Engineer: A phenylalanine on a beta strand marks this site on an ACT domain-containing protein from Bacillota.

The target sequence is: MAYHLSIFVENKPGKLEKVTKILAENNFNIYGIYLASAGEFGVVKILTSNLEEAYHLLRKEGFTVSKRKVTIVLLPDKPGEMHKLLTILSCNNINLEDCYGFVLEAKAQAAIVLEAEKYPLLEEVLQSKGYRFFPDEKLASQ

The starting 89-residue minibinder is: SAILRKLARRLKRAGELTKSNRRLLFAAANQHLTEAVEDVRDNGPEPELVRDIATLHEQVMKAAAGFPDDEVIQEIAQQTKDVYDDYVN

The predicted pose of the binder on its target:
Amino acid sequence: MAYHLSIFVENKPGKLEKVTKILAENNFNIYGIYLASAGEFGVVKILTSNLEEAYHLLRKEGFTVSKRKVTIVLLPDKPGEMHKLLTILSCNNINLEDCYGFVLEAKAQAAIVLEAEKYPLLEEVLQSKGYRFFPDEKLASQ
Amino acid sequence: SAILRKLARRLKRAGELTKSNRRLLFAAANQHLTEAVEDVRDNGPEPELVRDIATLHEQVMKAAAGFPDDEVIQEIAQQTKDVYDDYVN
């Protein structure tokens, strides 16, 4: 079971940069970052090393932060594997709220971060199709 | 400030928003309350600002009680409570 951060930032110049500056200065690895803007605020999704420390640091700096549960699935790093995954989810009526990925080992393996409301079904379906999940101890912390 | 009063009024109608926009409203309220508390610490307690901080905090707690199953709203409202509790103590 893994988590990533949702950081609510004002839609103003420099606000996102401040978040990444804090993480960089404190040597957090950012495996993935995604921004969705809406009106006065946006939501930044960040998958980091040492997530619990990043969470507390960003809160101490005055950011509004939420820890969000995600499923991180491992795919072969080759053409068509993402489409195969999405086809399985579609066939099971699983809608994703967010999806992004990063390469773990070039030409061998990638990790895909999935946020969906149907967590028990999402994980059950992926397990039944033989997918493996990213180890929680590398990314998740309390 | 005028933004704190605007947010307090919008929170009274949070149930009319989509789930996503509702979460953004709570996030905006938390952010502006946090900044207002820092303004009081840096520049001293102006009576109108102190009153608006208290009013916004009260409205956040009241509105959040209407969404007990939204874990994101509850987490954000707890952050607002923590900021306010530290501010008054």

Analyst: All structures and binding outcomes here are computed, not measured. Binder helix 2 covers that phenylalanine, target Phe8, and nearby Phe41, while helix 4 follows the target strand around Ser66. Each candidate changes the parent, the best binder so far.

Engineer: What about leucine in place of Ala27, valine for Glu35, isoleucine for Val72 and arginine for Glu75?

Analyst: Predicted affinity is lower, with no reliable pose. Arginine may disrupt Glu75's hydrogen bonds to target Tyr55, Ser66 and the Lys67 backbone, though no change is isolated.

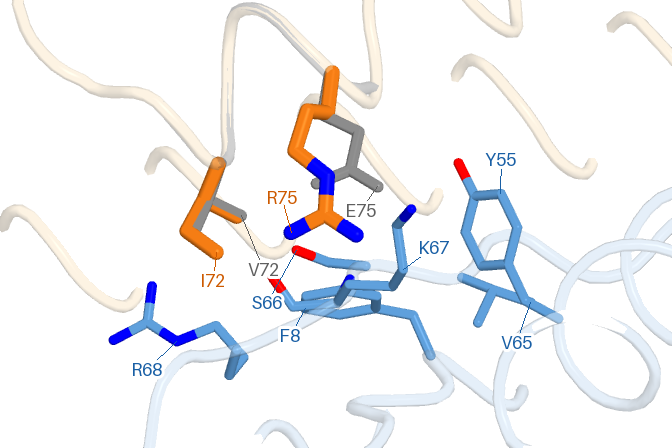
Arg75 and Ile72 overlaid on the parent's pose near target Ser66 and Arg68, with old side chains gray, new ones orange and target residues blue. Here and below, any dashes link polar atoms that lie close in one sampled model; the description keeps to bonds found in a majority of the models.

Engineer: Methionine in place of Leu24, leucine for Ile76 and lysine for Gln79?

Analyst: Predicted affinity is about level, so the parent stays. In a different pose, Met24 reaches beyond target Phe8 to residues including Val43 and Thr64, while binder positions 76 and 79 lose steady contact.

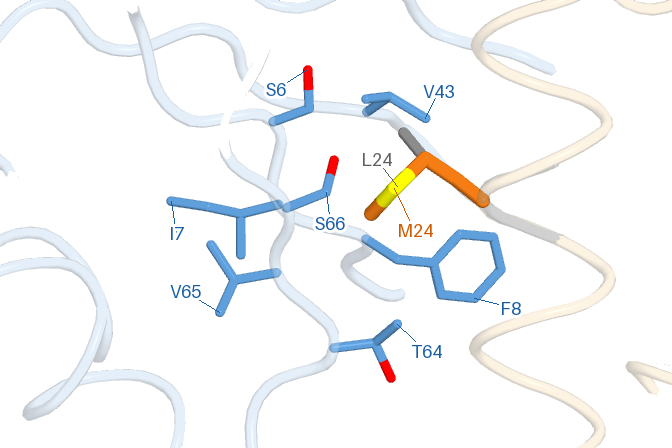
Met24 near target Phe8 and Val43, with the parent overlaid on the new pose.

Engineer: Glutamine in place of Arg23 and tryptophan for Ala28?

Analyst: A predicted loss, without a dependable pose. Ala28 sits against target Phe41, where tryptophan may be too bulky.

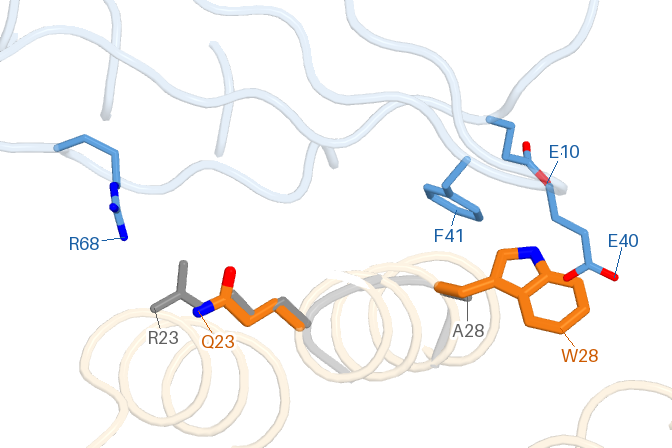
Trp28 and Gln23 on the parent's pose, near target Phe41 and Arg68.

Engineer: Glutamate in place of Gln31 and isoleucine for Val72?

Analyst: The pair is computed to be unfavorable, and placement is uncertain. Gln31 hydrogen-bonds to the target's Gly62 backbone, probably as a donor, a role glutamate cannot fill.

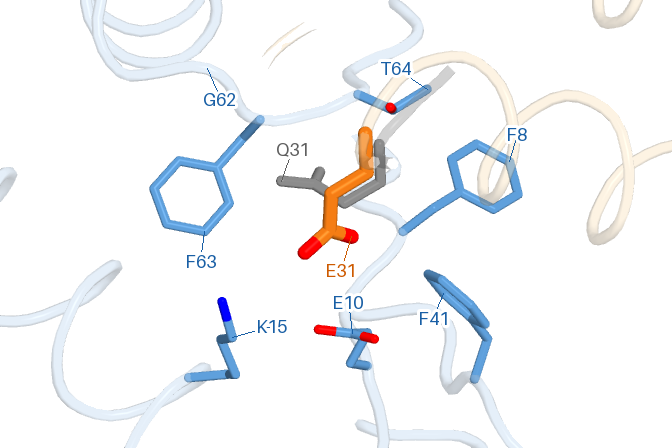
Glutamate at 31 near target Phe41 and Gly62.

Engineer: Serine in place of Lys19, tryptophan for Ala27, lysine for Asn30 and threonine for Glu75?

Analyst: Predicted affinity is lower, and no clear pose emerges. The changes may crowd target Phe8 and sacrifice polar links to target Glu117, Thr64 and Ser66.

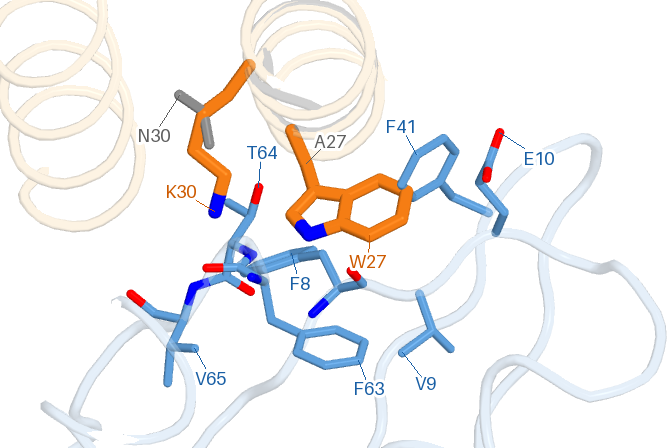
Trp27 and Lys30 on the parent's pose, near target Phe8 and Thr64.

Engineer: Phenylalanine in place of Leu24, glycine for Glu35 and lysine for Glu75?

Analyst: These bring a predicted loss, with the pose unresolved. Glycine may loosen helix 2, and lysine cannot accept hydrogen bonds as Glu75 can.

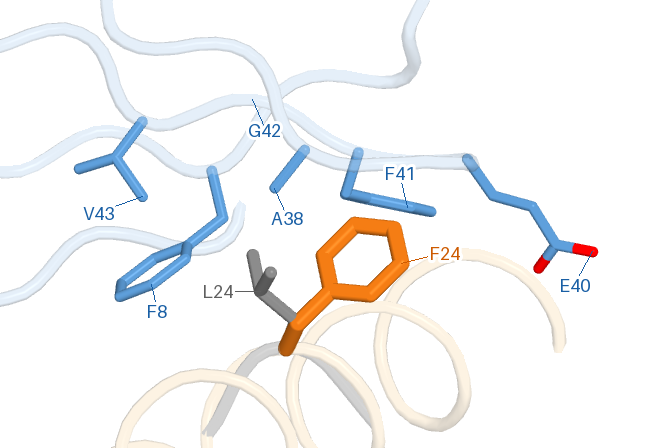
Phe24 on the parent's pose, near target Phe8 and Phe41.

Engineer: Lysine in place of Arg10, methionine for Ala28 and prolines for Glu75 and Ile76?

Analyst: That is computed to be unfavorable, with no trustworthy pose. The prolines probably distort helix 4 where it meets target Thr64 and Ser66.

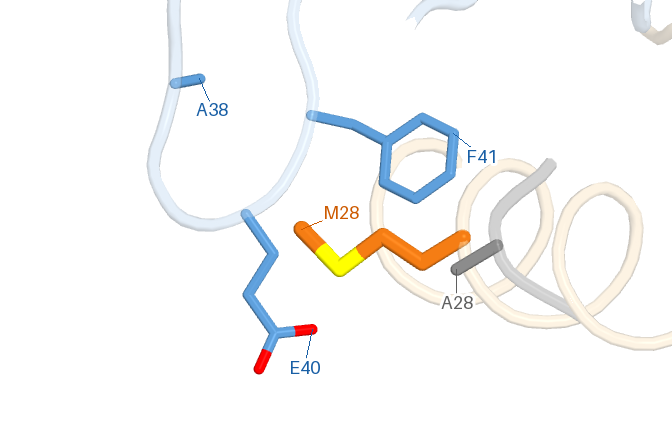
Met28 on the parent's pose, near target Phe41.

Engineer: Tyrosine in place of Lys19 and arginine for Ile76?

Analyst: Predicted affinity is lower, and docking is uncertain. Losing the salt bridge to target Glu117 could matter, as could placing charge beside target Phe8.

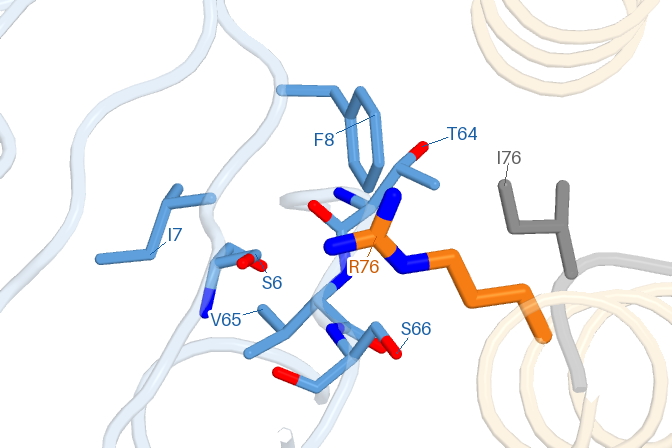
Arg76 on the parent's pose, near target Phe8 and Thr64.

Engineer: Phenylalanine in place of His32 and isoleucine for Thr34?

Analyst: A large predicted gain, making this the parent. His32 only grazes target Glu10, whereas Phe32 rests against target Glu10 and Phe41, plausibly extending the aromatic cluster. Ile34 stays peripheral, though its share is unknown. Binder Gln31 trades target Phe41 for Phe8 and Thr64, while binder Ile76 loses its packing.

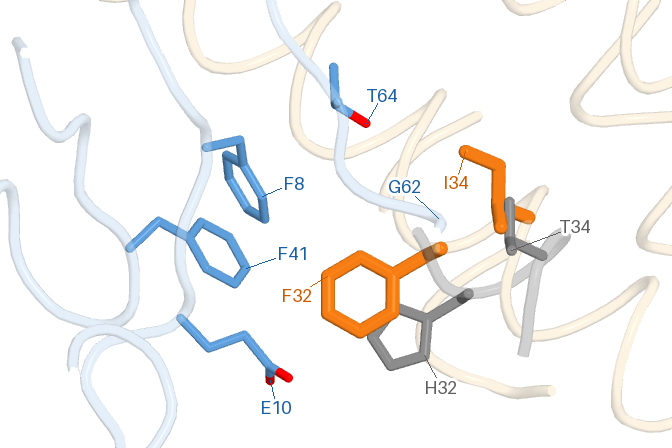
Phe32 and Ile34 near target Glu10, Phe41 and Gly62.

Engineer: Valine in place of Ala27, glutamine for Phe32 and histidine for Glu75?

Analyst: Predicted affinity is much lower, without a reliable pose. Removing both the ring against target Phe41 and the carboxylate at target Ser66 probably undermines both contact helices.

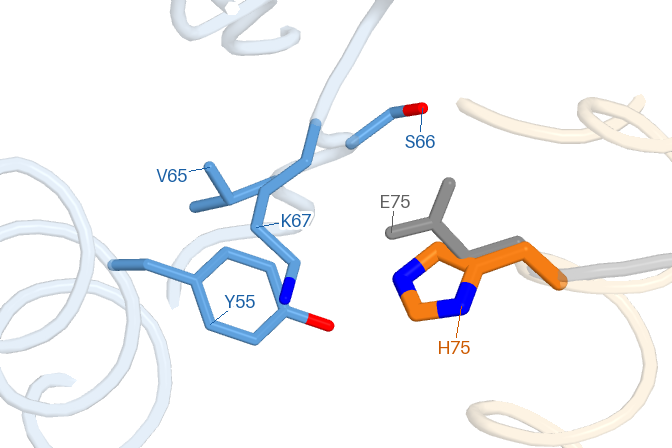
His75 on the parent's pose, near target Tyr55 and Ser66.

Engineer: Glutamate in place of Leu24, aspartate for Glu71 and isoleucine for Glu75?

Analyst: The predicted loss is large, and placement is unclear. Glutamate would bury charge against target Phe8 and Phe41, and isoleucine's side chain cannot hydrogen-bond.

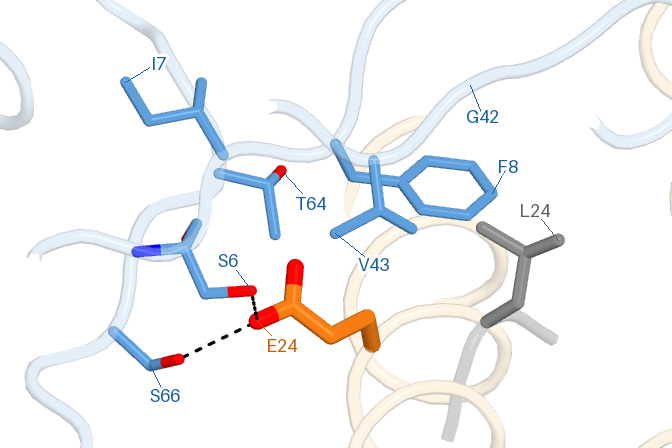
Glutamate at 24 near target Phe8 and Val43.

Engineer: Asparagine in place of Glu35, valine for Ile73 and tyrosine for Ile76?

Analyst: Predicted affinity is higher, and all three carry forward. Where Ile76 only brushes target Thr64, Tyr76 lies against target Thr64 and Ser66 and hydrogen-bonds to Arg68. Asn35 may relieve repulsion from target Glu10; position 73 makes no lasting contact either way.

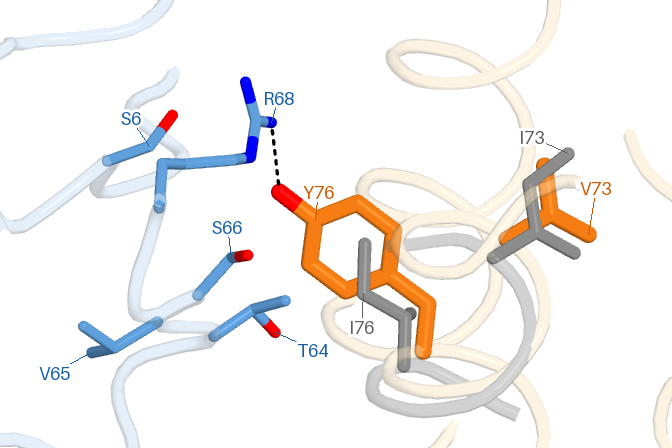
Tyr76 and Val73, with target Thr64, Ser66 and Arg68.

Engineer: Glutamate in place of Lys19, methionine for Glu75 and isoleucine for Tyr76?

Analyst: This is computed to be strongly unfavorable, with no settled pose. Lys19's salt bridges to target Glu97 and Glu117 likely become repulsion, while helix 4 loses hydrogen-bonding groups.

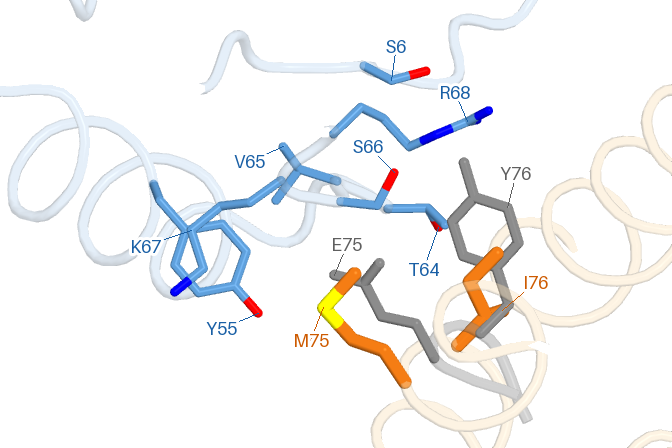
Met75 and Ile76 near target Ser66 and Arg68.

Engineer: Glutamine in place of Lys6 and phenylalanine for Leu24?

Analyst: A predicted loss. Phe24 adds target Val43 to its contacts, but binder Ala28 loses target Phe41 and binder Phe32 loses target Glu10, suggesting the ring displaces its neighbors. Position 6 also loses its faint contact with target Glu40.

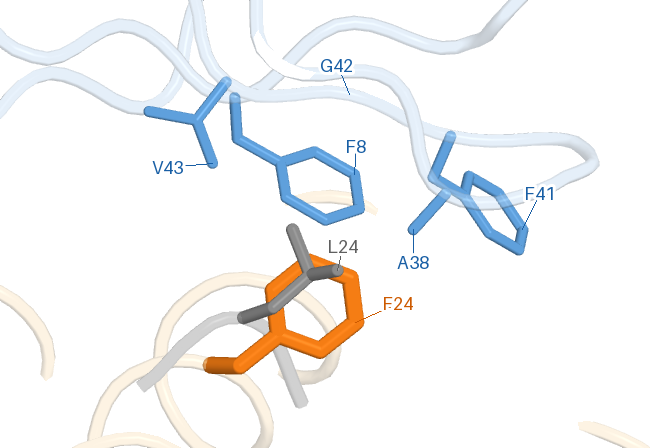
Phenylalanine at 24 near target Phe8, Phe41 and Val43.

Engineer: Methionine in place of Arg10, proline for Ala28, glutamate for Gln31 and alanine for Val72?

Analyst: Predicted affinity is far lower, leaving the pose undetermined. Proline may kink helix 2, and glutamate may upset Gln31's hydrogen bonds to target Gly62 and Thr64.

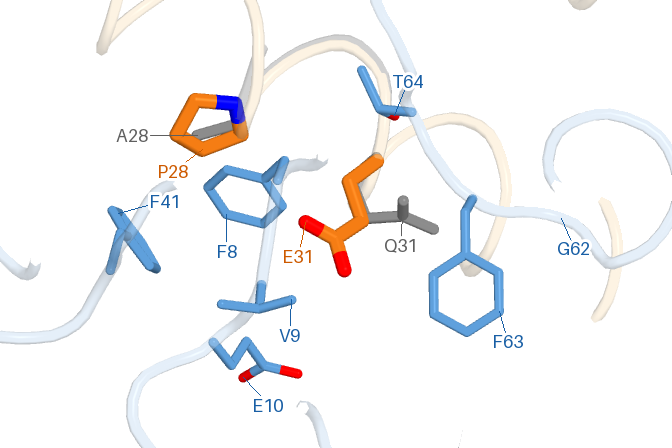
Glu31 and Pro28 on the parent's pose, near target Phe41 and Thr64.

Engineer: Arginine in place of Lys6, glutamate for Lys19, asparagine for Arg23 and arginine for Tyr76?

Analyst: A large predicted loss, with no dependable pose. Target Glu97 and Glu117 lose their partners, binder Lys19 and Arg23, and Arg76 may repel target Arg68.

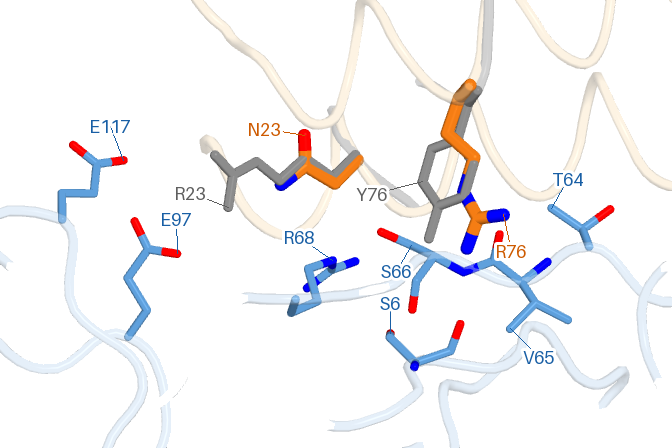
Arg76 and Asn23 on the parent's pose, near target Arg68, Glu97 and Glu117.

Engineer: Methionine in place of both Arg23 and Val72, and valine for Ile34?

Analyst: Predicted affinity is essentially unchanged, so the parent stays. Removing Arg23 sacrifices salt bridges to target Glu97 and Glu117 but may ease repulsion from target Arg68. Met72 keeps contact with that arginine, and Val34 settles against target Gly62.

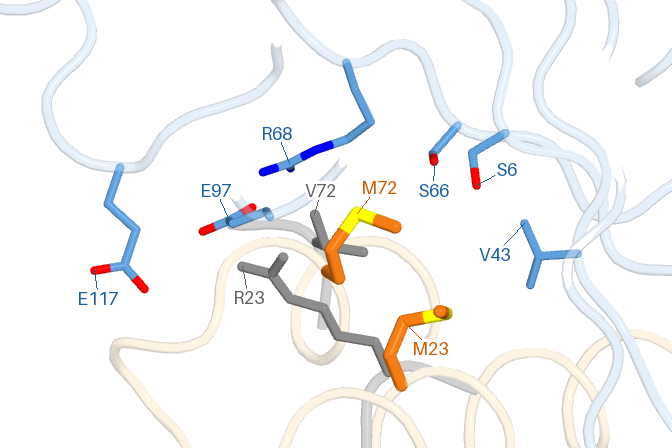
Met72 and Met23 near target Val43 and Arg68.

Engineer: Arginine in place of Lys6, alanine for Glu38, glutamate for Asp82 and threonine for Val83?

Analyst: The set is computed to be favorable and is kept. Arg6 turns a glancing contact into a salt bridge with target Glu40, and Glu82 bridges to target Arg59, which the parent's Asp82 does not steadily reach. Extra length plausibly helps both. Positions 38 and 83 remain without steady contacts.

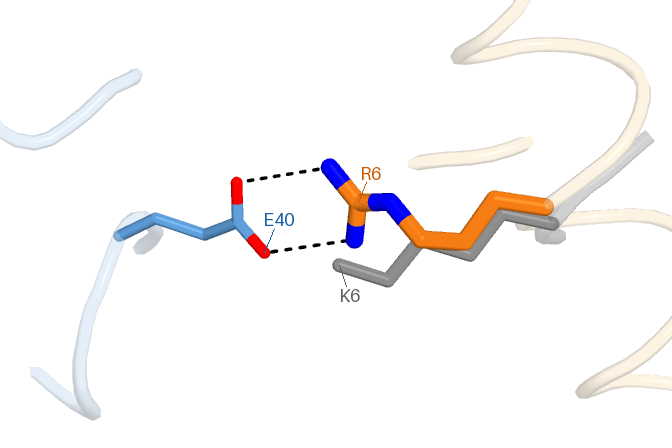
Arginine at 6 beside target Glu40.

Engineer: Which design is best overall?

Analyst: That candidate, with predicted affinity far higher than the start's. It carries Arg6, Phe32, Ile34, Asn35, Ala38, Val73, Tyr76, Glu82 and Thr83.

Its sequence is: SAILRRLARRLKRAGELTKSNRRLLFAAANQFLINAVADVRDNGPEPELVRDIATLHEQVMKAAAGFPDDEVVQEYAQQTKETYDDYVN

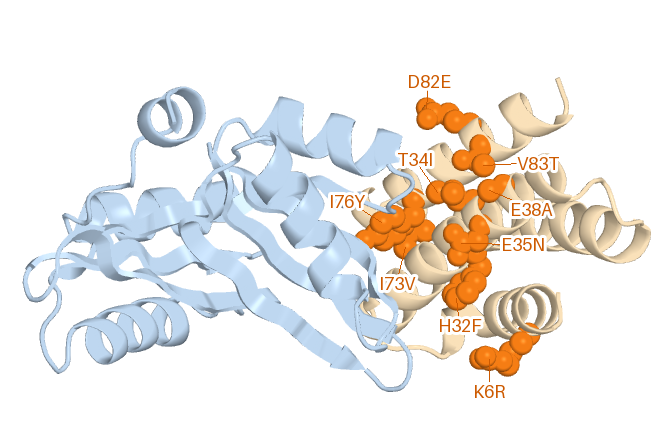
The final complex, target pale blue and binder pale orange, with side chains changed from the start as orange spheres.

Engineer: What does this target want from a binder?

Analyst: The changes come in groups, so individual roles are inferred. The predictions favor a nonpolar face over target Phe8 and Phe41: leucine at binder position 24, small alanines at 27 and 28, and phenylalanine at 32. Along target Gly62 to Arg68, they favor hydrogen bonding from binder Asn30, Gln31, Glu75, Tyr76 and Gln79. At the rim they favor long, complementary charges: binder Arg6 for target Glu40, binder Lys19 for target Glu97 and Glu117, and binder Glu82 for target Arg59.

In the binder, they disfavor helix prolines, bulk at 27 or 28, phenylalanine at 24, acids at 19, 24 or 31, arginine at 76, and replacing Glu75.